Scientist: The target is a DUF488 family protein from Cryosericum: MPKPIQAKRVYEEYSPDDGTRVLVERLWPRGFTRERLHADSWLREIAPTAELRTWYAHDVAKWPEFVTRYTAQFDTQPDLVESLLQIARHGPLTLLYAAKDTEHNSALVLLNYLKGQLKAR

The starting binder is a nanobody: QVQLVESGGGVVQAGGSLRLSCAASGSLDDFLNIAWYRQAPGNVRRLVAAIILRPDGPNYEDSVRGRFTISRDNAENTVSLQMNSLKPEDTAIYYCNVVRRLTFPSSSAFSWGQGTQVTVSS

Computed backbone of the complex, before any changes:
């Protein structure tokens, strides 16, 4: 049975149906306590590298190239990607992110990548 | 920081058995996932077996299914990999890896041991 995988902003309401909740931001969300965030783990290593984040600087004009570069990062992190896939195969997985732009953010790139990997396997 | 110590590697004849252990500095309940990976010469590190510390059972790479068994030992606070019917292609450095539950103060959730060599001779 396929297990749901999704991305949620940290400000969206917690649901028990979220399954395993993993924060995929490099920095802890401003103003959140551990209790408010409700994350099961913080996998900051899967977030965009500092170089990529600095280069992108939330410039939506760079979005297609950001997607390409961030996806290429996953090829250098097969162990981290596999860890997330193992979690997703055993239950629902929710990627937590803080970015205001809900259409152009790193968690969506990772989400789409993981969905593609789950289909191929 | 989580400290992981692998042990149990060595040299064994094809068809033989070895048991690897991964001792963690913290409780096994602190982890979402514990896994064994291996890296053969000239290759990337690949998943061998994972145990999700949830109700679900273990997961195995296809080439080791039926031969390897991952298990936890709550009394010893270790995770083991029993490797039976070993083949020369199982020769590799074996690494223990964990994904940690969020704890305060937060640190890297993703940790590796130093690895233990397994060599299977013909």
């Amino acid at each position: 049975m396929p297990k749901p995988i999704q991305a949620k902003r940290v400000y969206e309401e917690y649901s028990p149906d979220d399954g395993t909740r993993v924060l995929v931001e490099r920095l802890w969300p401003r103003g959140f306590t551990r209790e408010r965030l409700h994350a099961d783990s913080w996998l900051r290593e899967i977030a965009p590298t500092a170089e990529l984040r600095t280069w992108y600087a939330h410039d939506v004009a760079k979005w297609p190239e950001f997607v390409t570069r961030y996806t290429a990062q996953f090829d250098t992190q097969p162990d981290l990607v596999e860890s997330l896939l193992q979690i997703a195969r055993h239950g629902p997985l929710t990627l937590l992110y803080a970015a205001k732009d809900t259409e152009h953010n790193s968690a969506l790139v990772l989400l789409n990548y993981l969905k593609g990997q789950l289909k191929a396997r | 920081q989580v400290q992981l110590v692998e042990s149990g590697g060595g040299v064994v004849q094809a068809g033989g058995s070895l048991r690897l252990s991964c001792a963690a500095s913290g409780s096994l309940d602190d982890f979402l996932n514990i896994a064994w990976y291996r890296q053969a010469p000239g290759n990337v590190r690949r998943l061998v077996a994972a145990i999700i510390l949830r109700p679900d059972g273990p997961n195995y790479e296809d080439s080791v299914r039926g031969r390897f068994t991952i298990s936890r030992d709550n009394a010893e606070n270790t995770v083991s990999l029993q490797m039976n019917s070993l083949k020369p292609e199982d020769t590799a450095i074996y690494y223990c890896n964990v994904v940690r539950r969020l704890t305060f103060p937060s640190s890297s959730a993703f940790s590796w041991g130093q690895g233990t060599q397994v060599t299977v001779s013909s």

How does it sit?

Colleague: The structures and binding effects here all come from computation, not measurement. Numbering runs sequentially along each chain, without an antibody scheme. The nanobody's CDR2 lies against Gln86 and His90 on a target helix, while its framework Arg45 forms a salt bridge with Asp79 on that helix. CDR3 follows the target loop from Ala39 to Trp42, where the binder's Leu102 makes a backbone hydrogen bond with Asp40.

Scientist: What does I52F/T103S do? The binder's Ile52 rests on the target's Gln86 and His90, and Thr103 grazes its Arg34.

Colleague: The variant ranks higher and becomes the reference, the design to beat. Phe52 keeps both contacts and adds the target's Ile87, while Ser103 has no lasting partner. The ring probably covers more of the helix, though the two substitutions aren't separated.

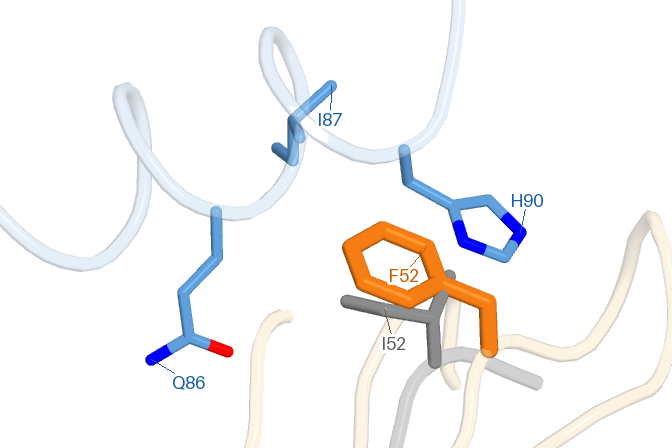
I52F beside the target's Gln86, Ile87 and His90, with the old side chain gray, the new one orange and target residues blue. Dashes in these pictures mark polar contacts in a single prediction; some don't hold up in repeat predictions, and the text doesn't count them.

Scientist: And L32I/A50L/N97D? Leu32 in CDR1 touches the target's Asp40, Ala50 has no steady partner, and Asn97 brushes the target's Ser83.

Colleague: Predicted affinity falls sharply, and no reliable binding arrangement emerges. Crowding at 50 or a poorly accommodated charge at 97 could be responsible, but there are no contacts to check that against.

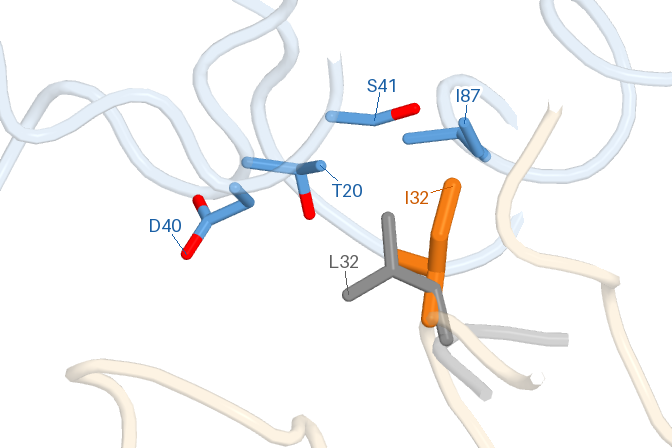
L32I with the target's Thr20, Asp40, Ser41 and Ile87.

Scientist: N97L/F110H changes Asn97 along with Phe110, which lies against the target's Asp79, Leu80 and Ser83.

Colleague: It ranks lower, and its placement is uncertain too. A smaller, more polar histidine may cover Leu80 less well, but Leu97 could equally be the cause.

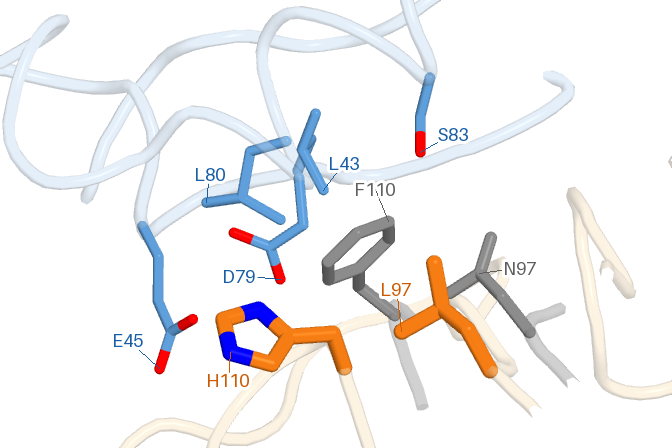
F110H and N97L with the target's Leu43, Glu45, Asp79, Leu80 and Ser83.

Scientist: What about F52Y/R100M? Phe52 spans the target's Gln86, Ile87 and His90, and Arg100 has a backbone hydrogen bond to its Ser41.

Colleague: Predicted affinity falls, again without a trustworthy model of the complex. Tyrosine adds a hydroxyl that needs room and a partner, and methionine removes a charge. Either might matter.

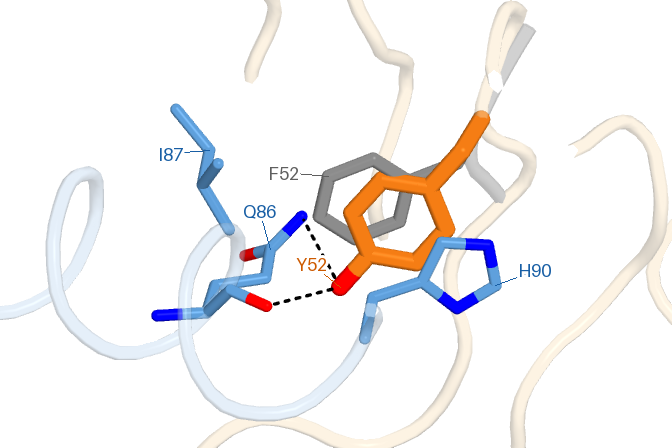
F52Y beside the target's Gln86, Ile87 and His90.

Scientist: In R54Y/R100K, both old arginines make backbone hydrogen bonds, Arg54 to the target's His90 and Arg100 to its Ser41.

Colleague: This ranks lower. Lys100 preserves the Ser41 bond, but Tyr54 makes no stable contact, and the binder's Phe110 loses Ser83. The missing His90 bond is a plausible cost, although lysine isn't cleared.

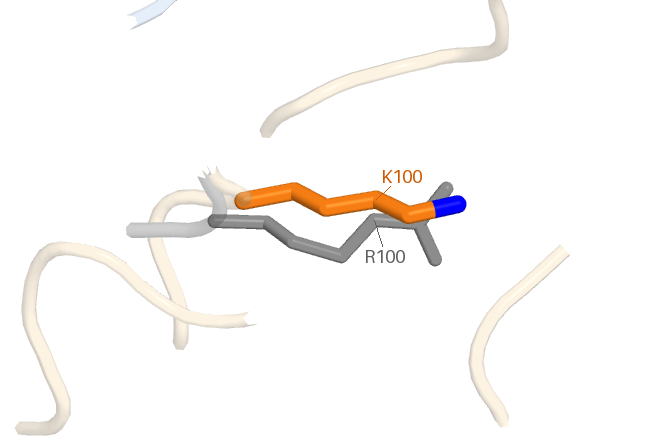
R100K, with no target residue near enough to be drawn.

Scientist: How does N33R/F104Y fare? Asn33 has no regular contact, and Phe104 leans on the target's Trp28 and Arg34.

Colleague: Predicted affinity falls. Arg33 reaches the target's Ser83 and Gln86, but Tyr104 keeps only Arg34. The target's Trp42 trades the binder's Leu102 and Ser106 for Pro105, and framework Tyr37 loses the target's Glu82. The new contacts apparently don't pay for that rearrangement.

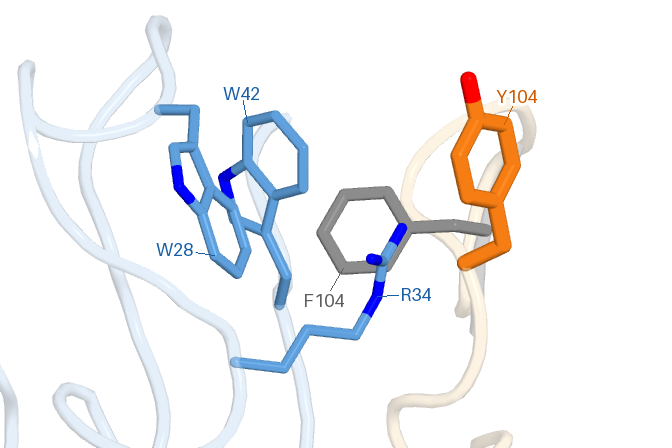
F104Y with the target's Trp28, Arg34 and Trp42.

Scientist: Take L53M/P55D/P105D. Pro55 rests against the target's His90, while Leu53 and Pro105 have no steady partners.

Colleague: It ranks much higher, and all three carry into the new reference. Asp55 hydrogen-bonds to His90, Asp105 lightly touches the target's Arg44, and Met53 stays unengaged. The binder's Leu102 gains the target's Arg34 but loses Ala39, and a few other packing contacts go. Acidic side chains near histidine and arginine likely help, and removing prolines may let the loops settle, but no single substitution can claim the gain.

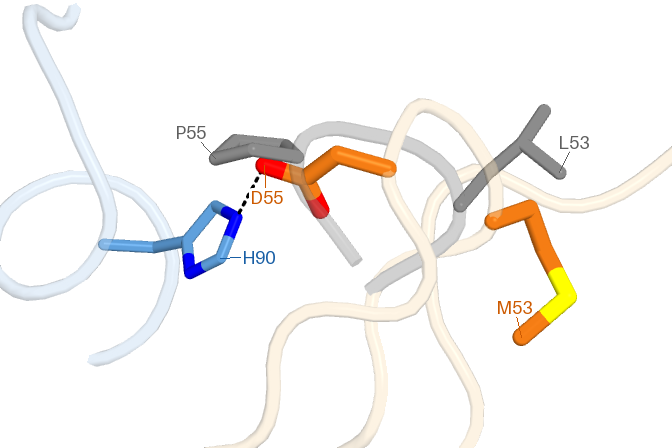
P55D and L53M with the target's His90.

Scientist: And R101Q/F110I? Arg101 skims the target's Asp40 and Ser41, and Phe110 still covers its Asp79, Leu80 and Ser83.

Colleague: That variant ranks lower. Gln101 skims the same pair, while Ile110 no longer reaches Asp79. Nearby, the binder's Asn59 switches its hydrogen bond from Gln86 to His90, and the target's Glu82 gains a bond from Tyr37 but loses Leu47. Less coverage at 110, or losing a positive charge near Asp40, could explain the drop.

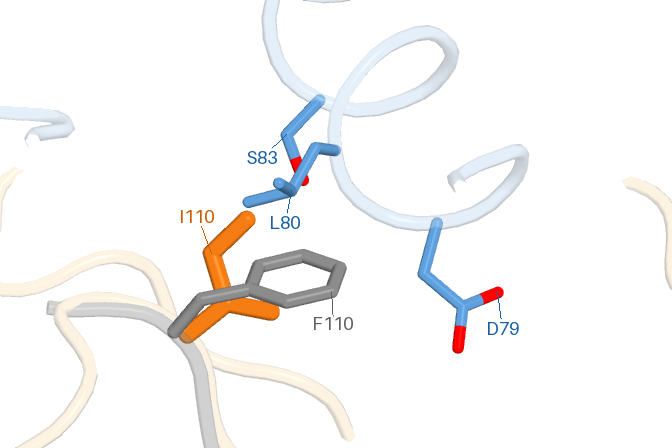
F110I with the target's Asp79, Leu80 and Ser83.

Scientist: What happens with L32I/S106P? Leu32 now touches the target's Asp40 and Ser41, and Ser106 has no persistent contact.

Colleague: Predicted affinity rises, making this the reference. Ile32 keeps Asp40 and exchanges Ser41 for the target's Ile87, a natural hydrophobic partner. Pro106 has no steady contact but may stiffen CDR3. The earlier drop with L32I therefore more likely came from A50L or N97D, though the background has also changed.

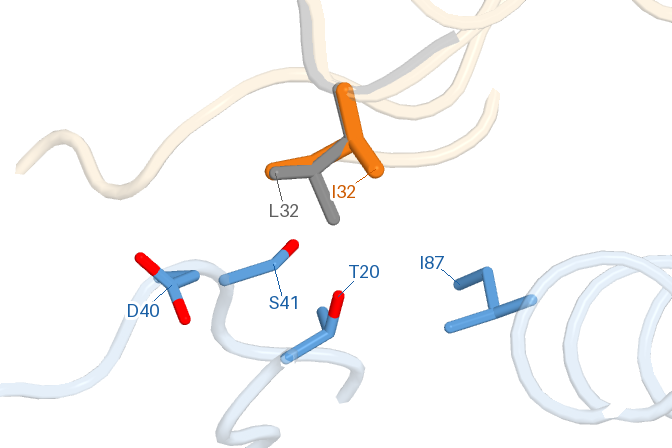
L32I among the target's Thr20, Asp40, Ser41 and Ile87.

Scientist: Consider V99I/R101L. Val99 just reaches the target's Ser41, Leu43 and Ser83, and Arg101 grazes its Asp40.

Colleague: It ranks far lower. Ile99 presses against Ser83 and Ile87, Leu101 lies against Asp40, and the binder's Asn59 loses its bond to the Gln86 backbone. Closer contact needn't be favorable: leucine offers a carboxylate no polar partner, and the extra bulk at 99 may crowd the helix.

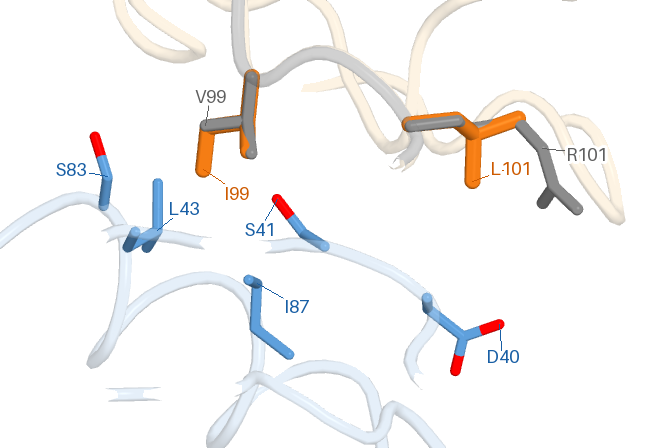
V99I and R101L with the target's Asp40, Ser41, Leu43, Ser83 and Ile87.

Scientist: What about I32K/A109Y? Ile32 sits against the target's Asp40 and Ile87, and Ala109 lightly touches its Ser41, Trp42, Leu43 and Glu45.

Colleague: Predicted affinity falls steeply, and the binder can't be placed with confidence. An alanine with so many neighbors may leave no room for tyrosine. Lysine might suit Asp40, but would also put a charge beside Ile87.

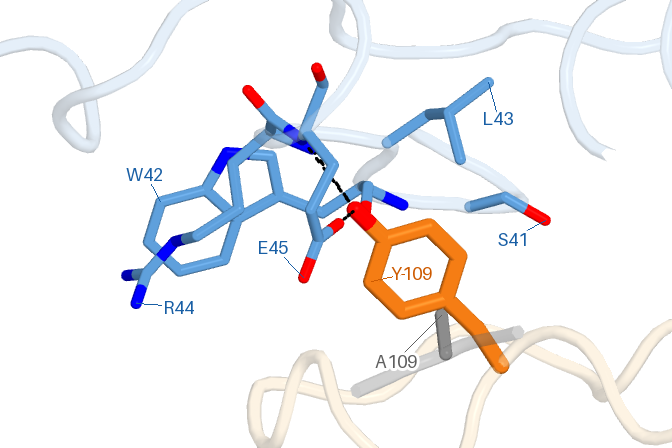
A109Y beside the target's Ser41, Trp42, Leu43, Arg44 and Glu45.

Scientist: In N33I/S108K, Asn33 starts out grazing the target's Ile87, and Ser108 hydrogen-bonds to its Glu45.

Colleague: The ranking is essentially unchanged, so the reference stays. Ile33 settles against Ile87, but Lys108 makes no lasting contact, despite its charge complementing Glu45. The binder's Pro106 gains Trp42, while its Asn59, Phe104 and Phe110 each lose a contact. Gains and losses may cancel.

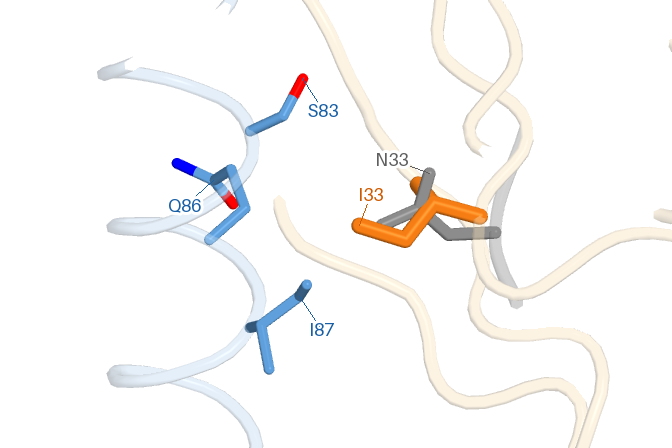
N33I with the target's Ser83, Gln86 and Ile87.

Scientist: And P58T/F104D? Pro58 has no stable partner, and Phe104 lies against the target's Trp28 and Arg34.

Colleague: This ranks higher and takes over as the reference. Asp104 forms a salt bridge with Arg34, while Thr58 stays unengaged. The binder's Arg101 now makes a salt bridge to the target's Asp40, and Pro106 gains a backbone hydrogen bond to its Arg44, though Asn59 loses the Gln86 backbone bond. Charge pairing probably outweighs the lost aromatic packing, but Thr58 may contribute.

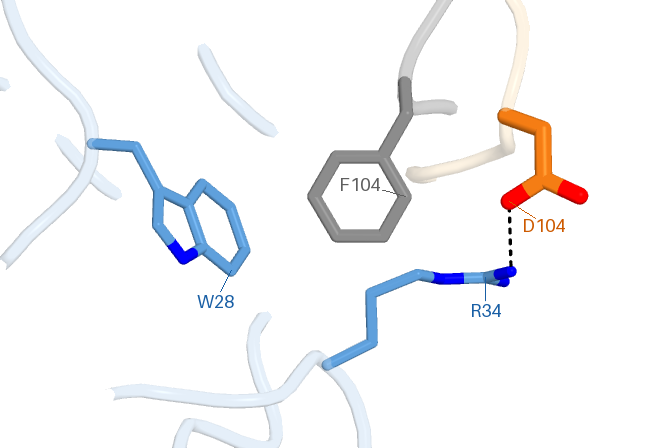
F104D with the target's Trp28 and Arg34.

Scientist: How about F52P/S108G? Phe52 covers the target's Gln86, Ile87 and His90, and Ser108 bonds to its Glu45.

Colleague: Predicted affinity falls a long way. Pro52 misses Ile87, and Gly108 loses the Glu45 bond. The binder's Asn33 and Ala50 move against the helix, but its Ile32 slips from Asp40 to Ser41, Phe110 loses Ser83, and the Pro106 bond to Arg44 disappears. Trimming both side chains, perhaps with altered loop shapes, seems to unsettle the interface.

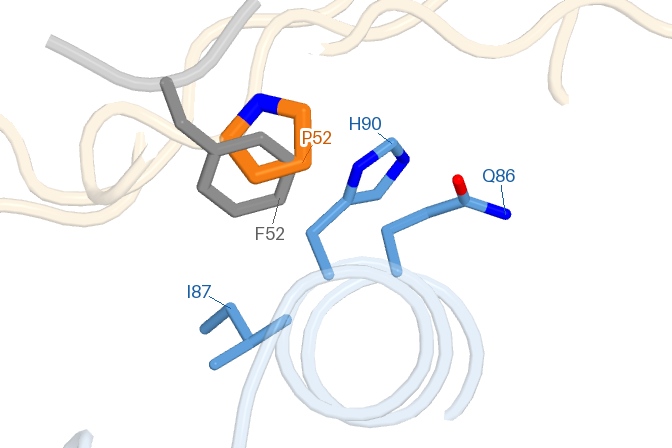
F52P beside the target's Gln86, Ile87 and His90.

Scientist: And F52L/D104F? Phe52 has those same helix contacts, and Asp104 pairs with the target's Arg34.

Colleague: It ranks much lower. Leu52 retains only His90. Phe104 touches the target's Trp28, Arg34 and Trp42 but cannot form the salt bridge, and the binder's Asp55 and Pro106 lose their hydrogen bonds. Reduced helix coverage and lost polar pairing probably both count.

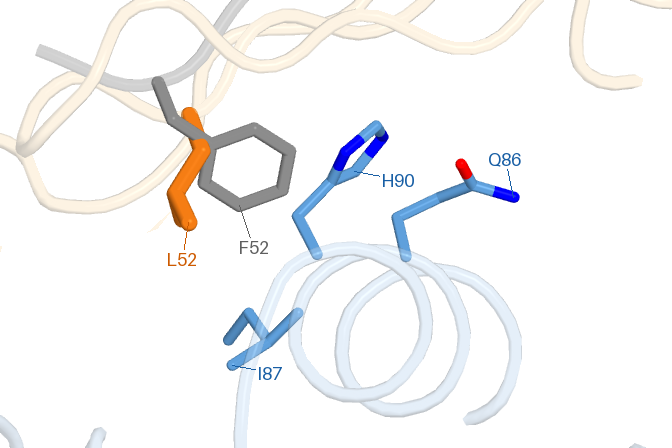
F52L with the target's Gln86, Ile87 and His90.

Scientist: Which design comes out best overall?

Colleague: The one carrying L32I/I52F/L53M/P55D/P58T/T103S/F104D/P105D/S106P. It ranks far higher than the start, and its interface is predicted with confidence.

Its sequence is: QVQLVESGGGVVQAGGSLRLSCAASGSLDDFINIAWYRQAPGNVRRLVAAIFMRDDGTNYEDSVRGRFTISRDNAENTVSLQMNSLKPEDTAIYYCNVVRRLSDDPSSAFSWGQGTQVTVSS

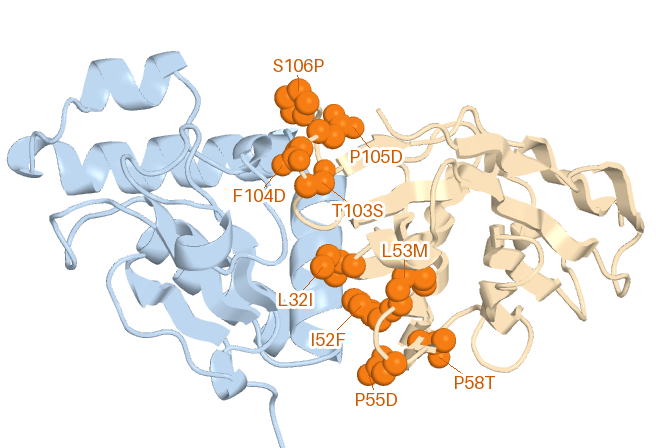
The whole final complex, with the target pale blue, the binder pale orange and side chains that differ from the start as orange spheres.

Scientist: So what does this target want from a binder?

Colleague: On the target helix, the predictions favor phenylalanine at binder position 52 across Gln86, Ile87 and His90, another at 110 over Asp79, Leu80 and Ser83, and isoleucine at 32 beside Ile87. Around that packing they favor polar partners: Asp55 for His90, Asn59 for Gln86 and Arg45 for Asp79. Framework Tyr37, Leu47 and Trp112 also lie against this helix.

In CDR3, the favored design has Arg100 and Leu102 making backbone hydrogen bonds with the target loop, and pairs Arg101 with the target's Asp40, Asp104 with its Arg34 and Ser108 with its Glu45.

The predictions argue against replacing either phenylalanine, removing the charge at 101 or 104, or adding bulk at 99 or 109. Those warnings all come from combined substitutions, so each is less certain for a single position than for the variant as a whole.